# Design review: a minibinder for the hemoglobin-like protein YjbI

The target was the hemoglobin-like protein YjbI from Hyphomicrobiales, possibly a single domain of it.

Target sequence: MNEVVQKGRSLYHELGGEEAIRRLVDIFYDIVEQDEDAAELHLLHRRGHGVAHSREEQFNYLCGFFGGPSYYVQKHGHSRLKEIHEHVAIGPELRDLWLKCMRQAVDKAELPERLQDLILRHFTFAAETTRNRE

The binder had 73 residues and began as: PPPDEEYEEEFARLYEELEELMEEFRGDEELLELLYDVEFYVFQLKDTTGNMRIVVEFLRRALRAVYEIIRRR

In silico complex, binder last:
């Protein structure tokens, strides 16, 4: 299986591929688990399927999100953010907390510096898409 | 109505063209960021709509805009 042939020139590849996405996701969830300011987000994940499950699910999603392998779609049949999050109340405060944690993770993940602002713009759009409360 | 085979085939051609531009302009950070934005919004539209005509029309317009930017360089 040669994933490079399918999307070798996408943003996923330029970010560093699967290894970079895994590193980003792991750092993100370490922040969620350890930062007192992230307590609400941490509690939300503990009430669900747990943080370990969320690490794998977000890794699978973000690979496709950046133009890499569609692992989330392969497992779940779709990747529609609103549908994925319809059972979770997400207001502006939770959206902003997620973005704060992700901004910190991007800063620490050793991603190419020139791409960091771009992917944060993409994450900002995606996080607003999931917001379902005023 | 749902997307048909004609729009799926056209999407594949246009997406390949987008990827070819990413490779051709690997040394142009500003243009690459634009191309990555196009790729992102294509993903968002595919993810939120079941209508491939809308996705194809978006990608056609986006590529036309990219070519105009390239022409002006």
């Amino acid at each position: 299986m040669n994933e490079v042939v399918q999307k070798g020139r996408s943003l996923y590849h330029e970010l560093g591929g699967e290894e970079a996405i895994r590193r980003l996701v792991d750092i993100f969830y370490d922040i969620v688990e350890q930062d007192e300011d992230a307590a609400e987000l941490h509690l939300l994940h503990r009430r669900g399927h747990g943080v370990a499950h969320s690490r794998e699910e977000q890794f699978n999603y973000l690979c496709g999100f950046f133009g890499g392998p569609s692992y989330y779609v392969q497992k779940h049949g779709h990747s529609r953010l609103k549908e994925i999050h319809e059972h979770v109340a997400i207001g502006p405060e939770l959206r902003d907390l997620w973005l704060k944690c992700m901004r910190q993770a991007v800063d620490k993940a050793e991603l190419p510096e020139r791409l960091q602002d771009l992917i944060l713009r993409h994450f900002t759009f995606a996080a607003e898409t999931t917001r379902n409360r005023e | 109505p749902p997307p048909d085979e004609e729009y799926e085939e056209e999407f594949a051609r246009l997406y390949e063209e987008l990827e070819e531009l990413m490779e051709e302009f690997r040394g142009d950070e500003e243009l690459l960021e634009l191309l990555y934005d196009v790729e992102f919004y294509v993903f968002q539209l595919k993810d939120t709509t079941g209508n491939m005509r809308i996705v194809v029309e978006f990608l056609r317009r986006a590529l036309r805009a990219v070519y105009e930017i390239i022409r002006r360089r």

The site combined loops and helices. The target's N-terminal loop, Gln6 to Ser10, led into Leu11 and Glu14. A helical stretch presented Arg114, Leu118, Arg121, His122, Phe125, Ala126 and Thr129, while Tyr61, Gly64, Phe65 and Ser79 to Leu81 completed the surface. The starting binder met it mainly through helix 2.

All structures and binding effects described here were computed, and none was tested by experiment. Each round made one mutation in the best design so far and was judged against that design.

## Helix 1

Round 1 made E23D, and the mutated binder was predicted to bind about as strongly as before. Binder Glu23 had no stable contact, and the shorter aspartate only grazed target Arg9. Elsewhere, binder Asp47 gained a hydrogen bond to the backbone of target Arg80, without evident benefit. The starting design was retained.

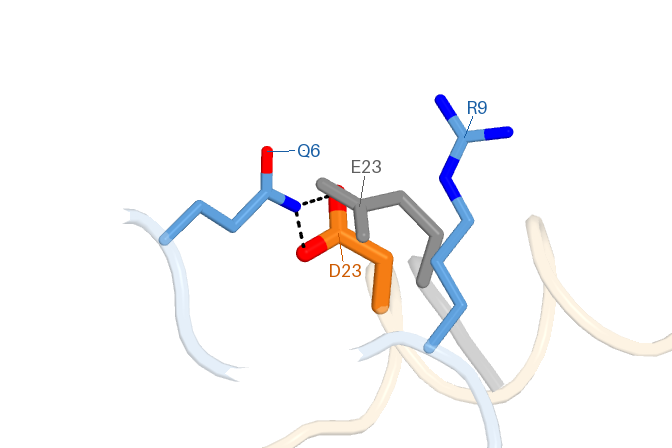
E23D, with the old side chain in gray, the new one in orange, and target Gln6 and Arg9 in blue. These views use one predicted model apiece and draw its polar contacts as dashes; a bond that most other predictions lack is treated as absent in the text.

For round 2, the model suggested that E16K left affinity about where it was. Neither glutamate nor lysine at this helix 1 position engaged the target steadily, which probably explains why reversing the charge mattered so little. The mutation was not kept.

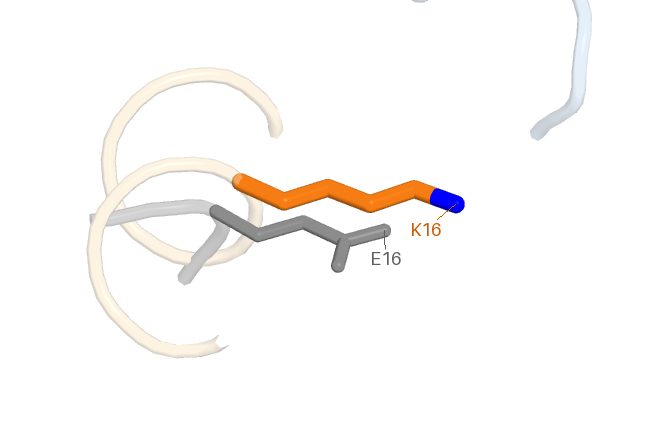
E16K, with no target residue close enough to be drawn.

## The middle and start of helix 2

In round 3, the model indicated that F40Y weakened the interface. Binder Phe40 had nestled against target Phe65, His122 and Phe125, whereas the tyrosine variant could not be placed with confidence. This largely aromatic pocket may have offered neither room nor a partner for the added hydroxyl. Phe40 stayed.

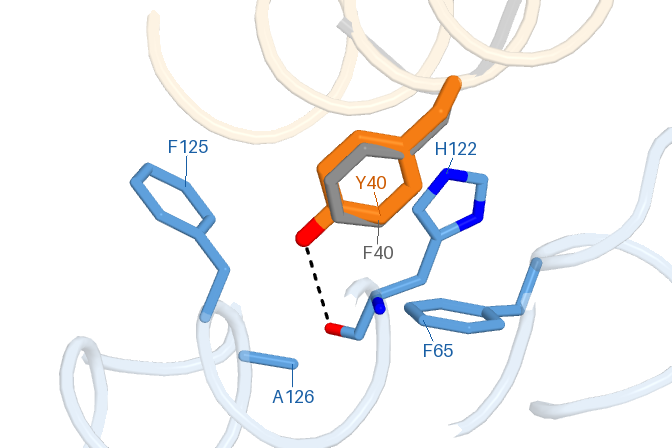
F40Y beside target Phe65, His122, Phe125 and Ala126.

With E29D in round 4, the binder was expected to hold the target about as tightly. Binder Glu29, early in helix 2, had rested against target Arg114 and formed a salt bridge with it, while aspartate scarcely reached it. That bridge therefore seemed dispensable, although the hydrogen bond from binder Asp47 to the target's Arg80 backbone appeared again and could have compensated. Glu29 was retained.

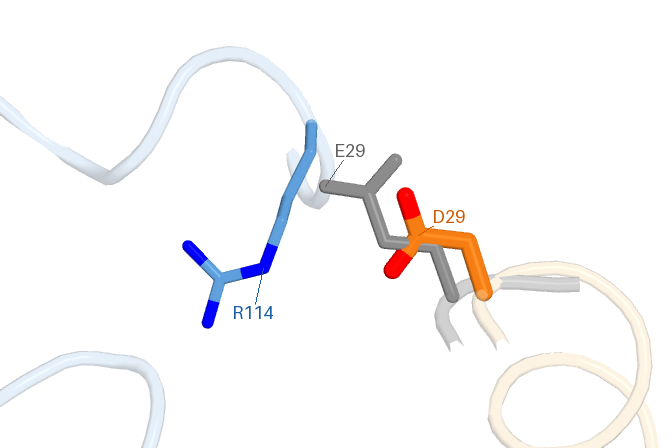
E29D beside target Arg114.

## Helix 1 and the connecting loop

Modeling in round 5 suggested that Y15Q left affinity essentially unchanged. Neither the ring nor the amide made a lasting contact from this helix 1 position. Binder Tyr36 lost its packing against target Glu14 at no apparent cost. The mutation was set aside.

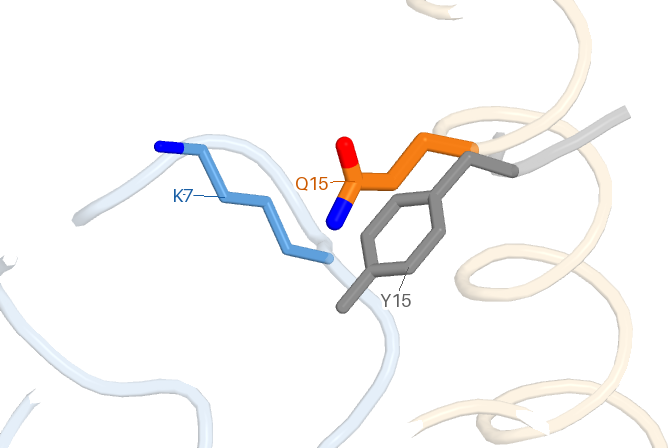
Y15Q, shown with target Lys7.

Round 6 introduced R26Y, which according to the model left the interface about as strong. Binder Arg26, in the loop between helices 1 and 2, had no steady partner. Tyrosine lay against target Arg9 and Glu14 and hydrogen-bonded to the latter. However, binder Glu29 lost its salt bridge to target Arg114, and binder Tyr36 lost touch with target Glu14. Gains and losses may have canceled, and Arg26 stayed.

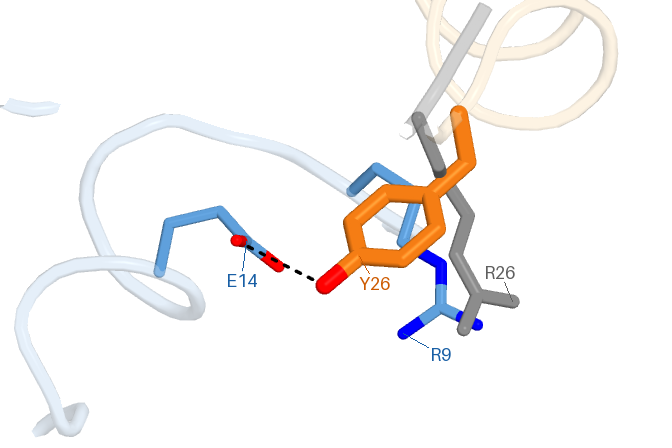
R26Y beside target Arg9 and Glu14.

## The central turns of helix 2

Given E39V in round 7, the binder was predicted to bind about equally well. Binder Glu39 had touched target Ser10 and hydrogen-bonded to the backbone of target Leu11. Valine, whose side chain cannot make that bond, held no stable contact. The binder also shifted, and its Phe43 came away from target Tyr61, Gly64 and Phe65. The contacts do not explain why these losses were tolerated. The starting design remained the best so far.

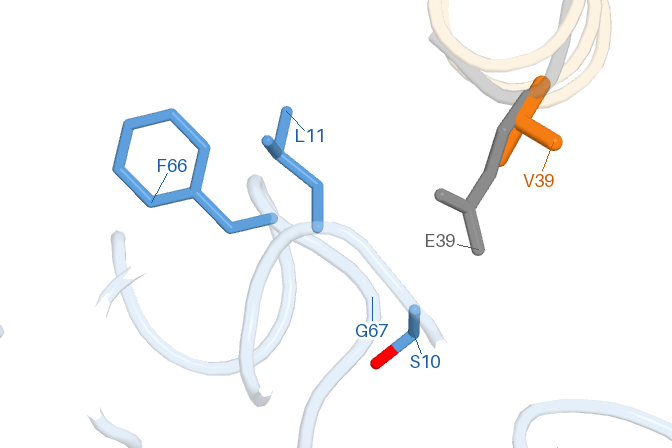
E39V, shown with target Ser10, Leu11, Phe66 and Gly67.

For round 8, the model suggested that Q44M left affinity higher than before. Binder Gln44 had touched only target Phe125, while methionine also reached Ala126 and Thr129. A flexible, nonpolar side chain plausibly suited this mostly hydrophobic patch better than a polar amide. Q44M was carried forward.

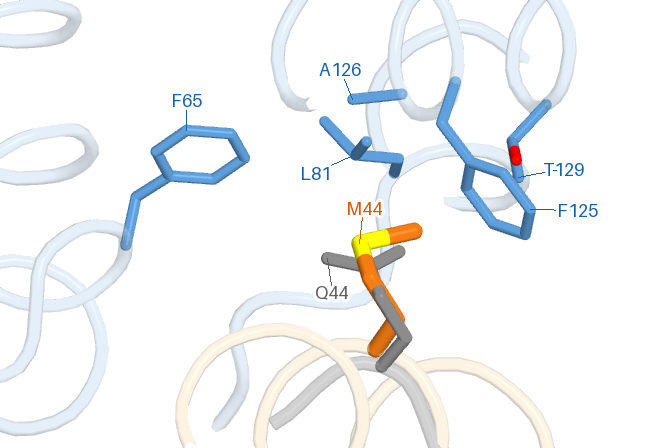
Q44M beside target Phe65, Leu81, Phe125, Ala126 and Thr129.

## The target's N-terminal loop and the Phe125 patch

In round 9, the model indicated that M22R strengthened the interface. Binder Met22, on helix 1, had leaned on target Arg9 alone. Arginine ran along target Gly8, Arg9 and Ser10 and hydrogen-bonded to the backbone of Lys7.

Its neighbors adjusted too. Binder Glu19 gained packing and a salt bridge with target Lys7, and binder Tyr36 gained a hydrogen bond to the target's Arg9 backbone while leaving target Leu115. Binder Glu39 let go of target Ser10 and Leu11. A long hydrogen-bond donor probably suited the loop's exposed backbone carbonyls, despite the positive charges nearby. M22R joined Q44M in the best design so far.

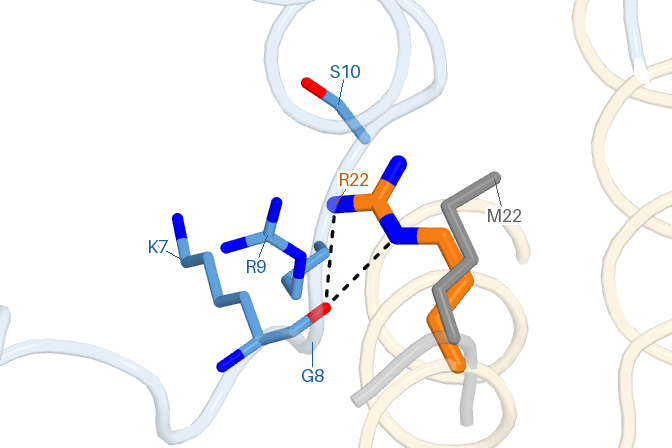
M22R beside target Lys7, Gly8, Arg9 and Ser10.

With M44I in round 10, the binder was expected to bind about as strongly. Isoleucine kept methionine's contact with target Phe125 but lost Ala126 and Thr129, and binder Asp47 gained a hydrogen bond to target Tyr61. Nonpolar character may thus have mattered more at position 44 than methionine's extra reach. Met44 was retained.

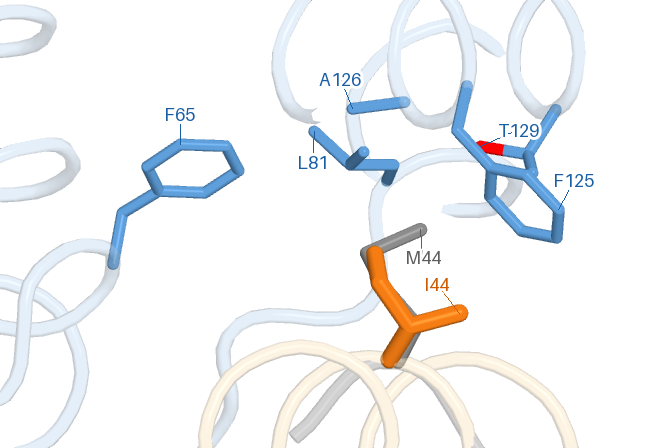
M44I, shown with target Phe65, Leu81, Phe125, Ala126 and Thr129.

Modeling in round 11 suggested that E19Y left affinity far lower. Tyrosine still touched target Lys7 from helix 1 but could not reproduce glutamate's salt bridge. Binder Arg22 also lost its hydrogen bond to the target's Lys7 backbone and its packing against Gly8 and Arg9. The charge pair may have helped hold the loop where Arg22 could engage it. The mutation was dropped.

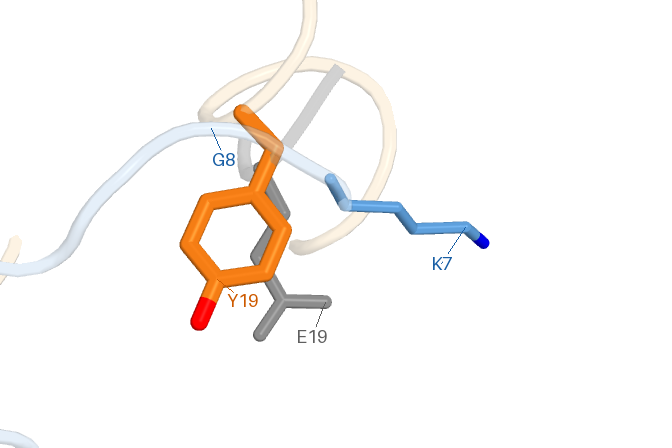
E19Y beside target Lys7 and Gly8.

## The target-facing side of helix 2

Round 12 made F40V, which in the model greatly weakened the interface. Phenylalanine had contacted target Phe65, His122 and Phe125, and with valine no reliable bound arrangement emerged. A small, branched side chain presumably left the pocket underfilled. Together with F40Y, this pointed to a close fit for phenylalanine in both size and polarity. Phe40 stayed.

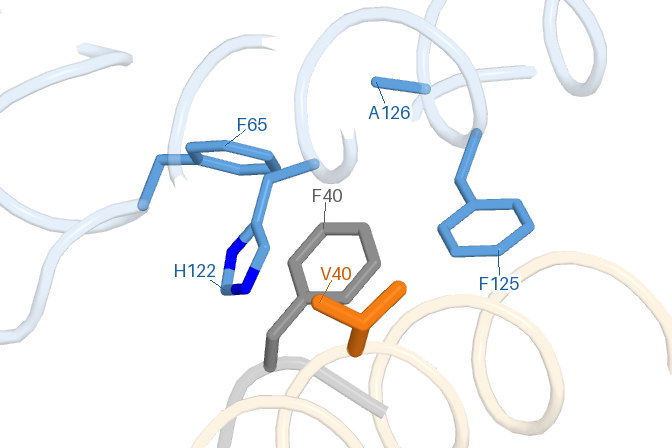
F40V, shown with target Phe65, His122, Phe125 and Ala126.

Given D37W in round 13, the binder was predicted to bind much less strongly. Binder Asp37 had formed a salt bridge with target Arg121 and a hydrogen bond with His122. Tryptophan replaced these with packing against both residues and target Leu118.

Binder Glu33 picked up target Leu118 and a bridge to Arg121, and binder Asp47 bonded to target Tyr61. Meanwhile, binder Arg22 lost target Ser10, and binder Glu29 lost target Arg114. Added bulk apparently could not substitute for a small acid with well-matched polar partners. Asp37 was retained.

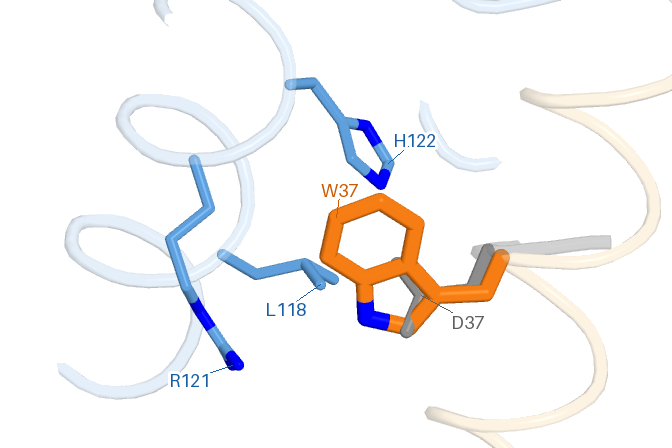
D37W beside target Leu118, Arg121 and His122.

For round 14, the model suggested that Y36G left affinity far below its previous level. Binder Tyr36 had hydrogen-bonded to the target's Arg9 backbone while lying against Ser10, Leu11 and Leu118. The glycine variant yielded no trustworthy placement. Removing the side chain probably broke a link between two parts of the site, and glycine may also have loosened the helix. The mutation was discarded.

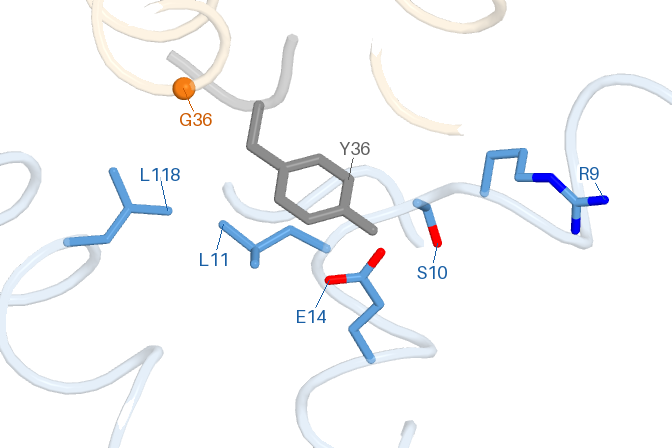
Y36G, shown with target Arg9, Ser10, Leu11, Glu14 and Leu118.

In round 15, the model indicated that D47N strengthened the interface. Binder Asp47, late in helix 2, had hydrogen-bonded to target Ser79 and touched Arg80. Asparagine simply rested against Ser79, and binder Met44 gained contact with target Leu81. A neutral amide may have been easier to bury there, but the contacts explain the gain only partly. D47N was carried forward with M22R and Q44M.

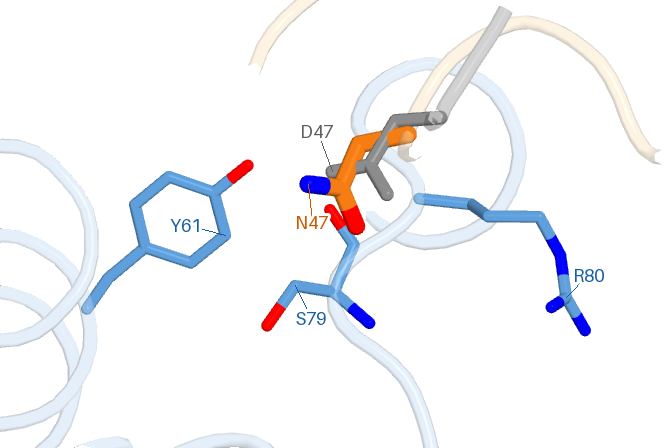
D47N beside target Tyr61, Ser79 and Arg80.

## Around the target's N-terminal segment

Round 16 tried E19Y in the design now carrying Asn47, and the binder was expected to bind less strongly. Tyrosine touched target Lys7 and Gly8 but again forfeited the salt bridge to Lys7. Binder Arg22 traded its hydrogen bonds to the backbones of target Lys7 and Gly8 for one to the Arg9 backbone, and no longer lay against Gly8. Both tests of this mutation suggested that an acid suited the position better than a ring. Glu19 stayed.

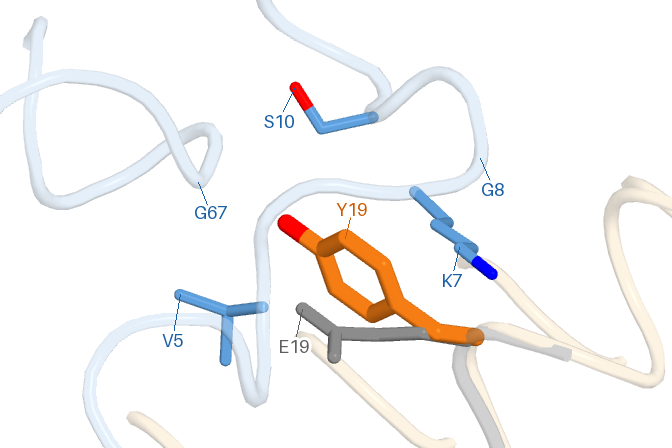
E19Y, shown with target Val5, Lys7, Gly8, Ser10 and Gly67.

Modeling in round 17 suggested that Y15R left affinity about where it was. Like tyrosine and glutamine, arginine found no steady partner from this helix 1 position. Binder Arg22 moved a hydrogen bond from the backbone of target Lys7 to that of Arg9, implying that this exchange alone cost little. The mutation was not kept.

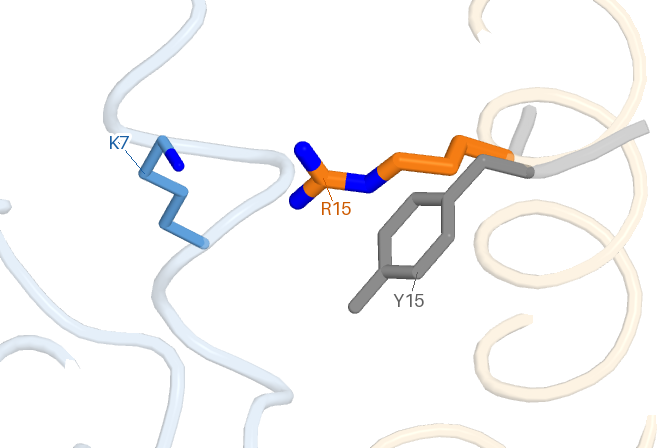
Y15R, shown with target Lys7.

Round 18 introduced Y36I, which according to the model sharply weakened the interface. Isoleucine still reached target Leu11 and Leu118 from helix 2, but lacked tyrosine's contact with Ser10 and hydrogen bond to the Arg9 backbone. Binder Glu19 lost its bridge to target Lys7, binder Arg22 made the same exchange as in round 17, and binder Glu33 gained contact with target Leu118. Covering the leucines appeared insufficient without tyrosine's reach to the loop. Tyr36 was retained.

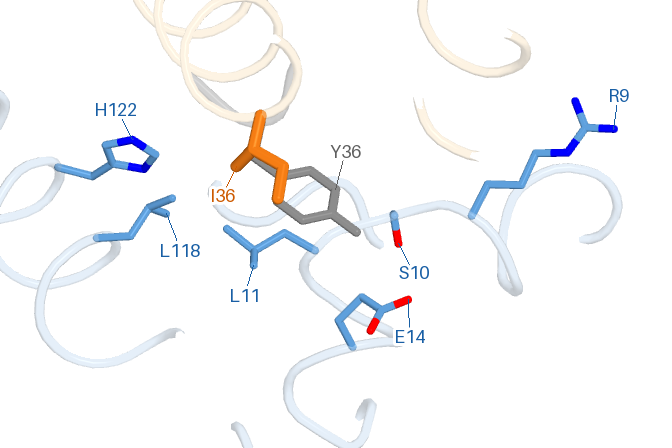
Y36I beside target Arg9, Ser10, Leu11, Glu14, Leu118 and His122.

## The interface as a whole

The best design overall came from round 15 and carried M22R, Q44M and D47N. It was predicted to bind far better than the starting design, with a confidently modeled interface.

Final sequence: PPPDEEYEEEFARLYEELEELREEFRGDEELLELLYDVEFYVFMLKNTTGNMRIVVEFLRRALRAVYEIIRRR

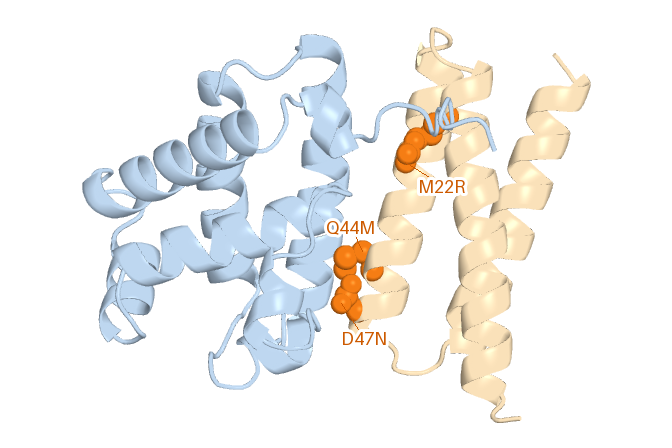
The final complex, with the target in pale blue, the binder in pale orange and the side chains changed by M22R, Q44M and D47N as orange spheres.

On binder helix 2, the predictions favored phenylalanine at position 40 for the pocket formed by target Phe65, His122 and Phe125. They also favored tyrosine at 36 to span the target's loop and leucines, and aspartate at 37 for target Arg121 and His122. Binder position 44 did best with a nonpolar side chain, methionine or isoleucine, and 47 with a neutral amide. Binder Tyr41 and Phe43 added aromatic packing but were never mutated, so their importance remained open.

On helix 1, the predictions favored arginine at 22 to bond with the backbone of the target's N-terminal loop, alongside glutamate at 19 to pair with target Lys7. The substitutions tried at binder positions 15, 16, 23, 26, 29 and 39 made little computed difference. The changes to avoid, on these predictions, were shrinking Phe40 or adding a hydroxyl to it, removing the phenol ring of Tyr36, and replacing the acids at 19 or 37 with bulky aromatics.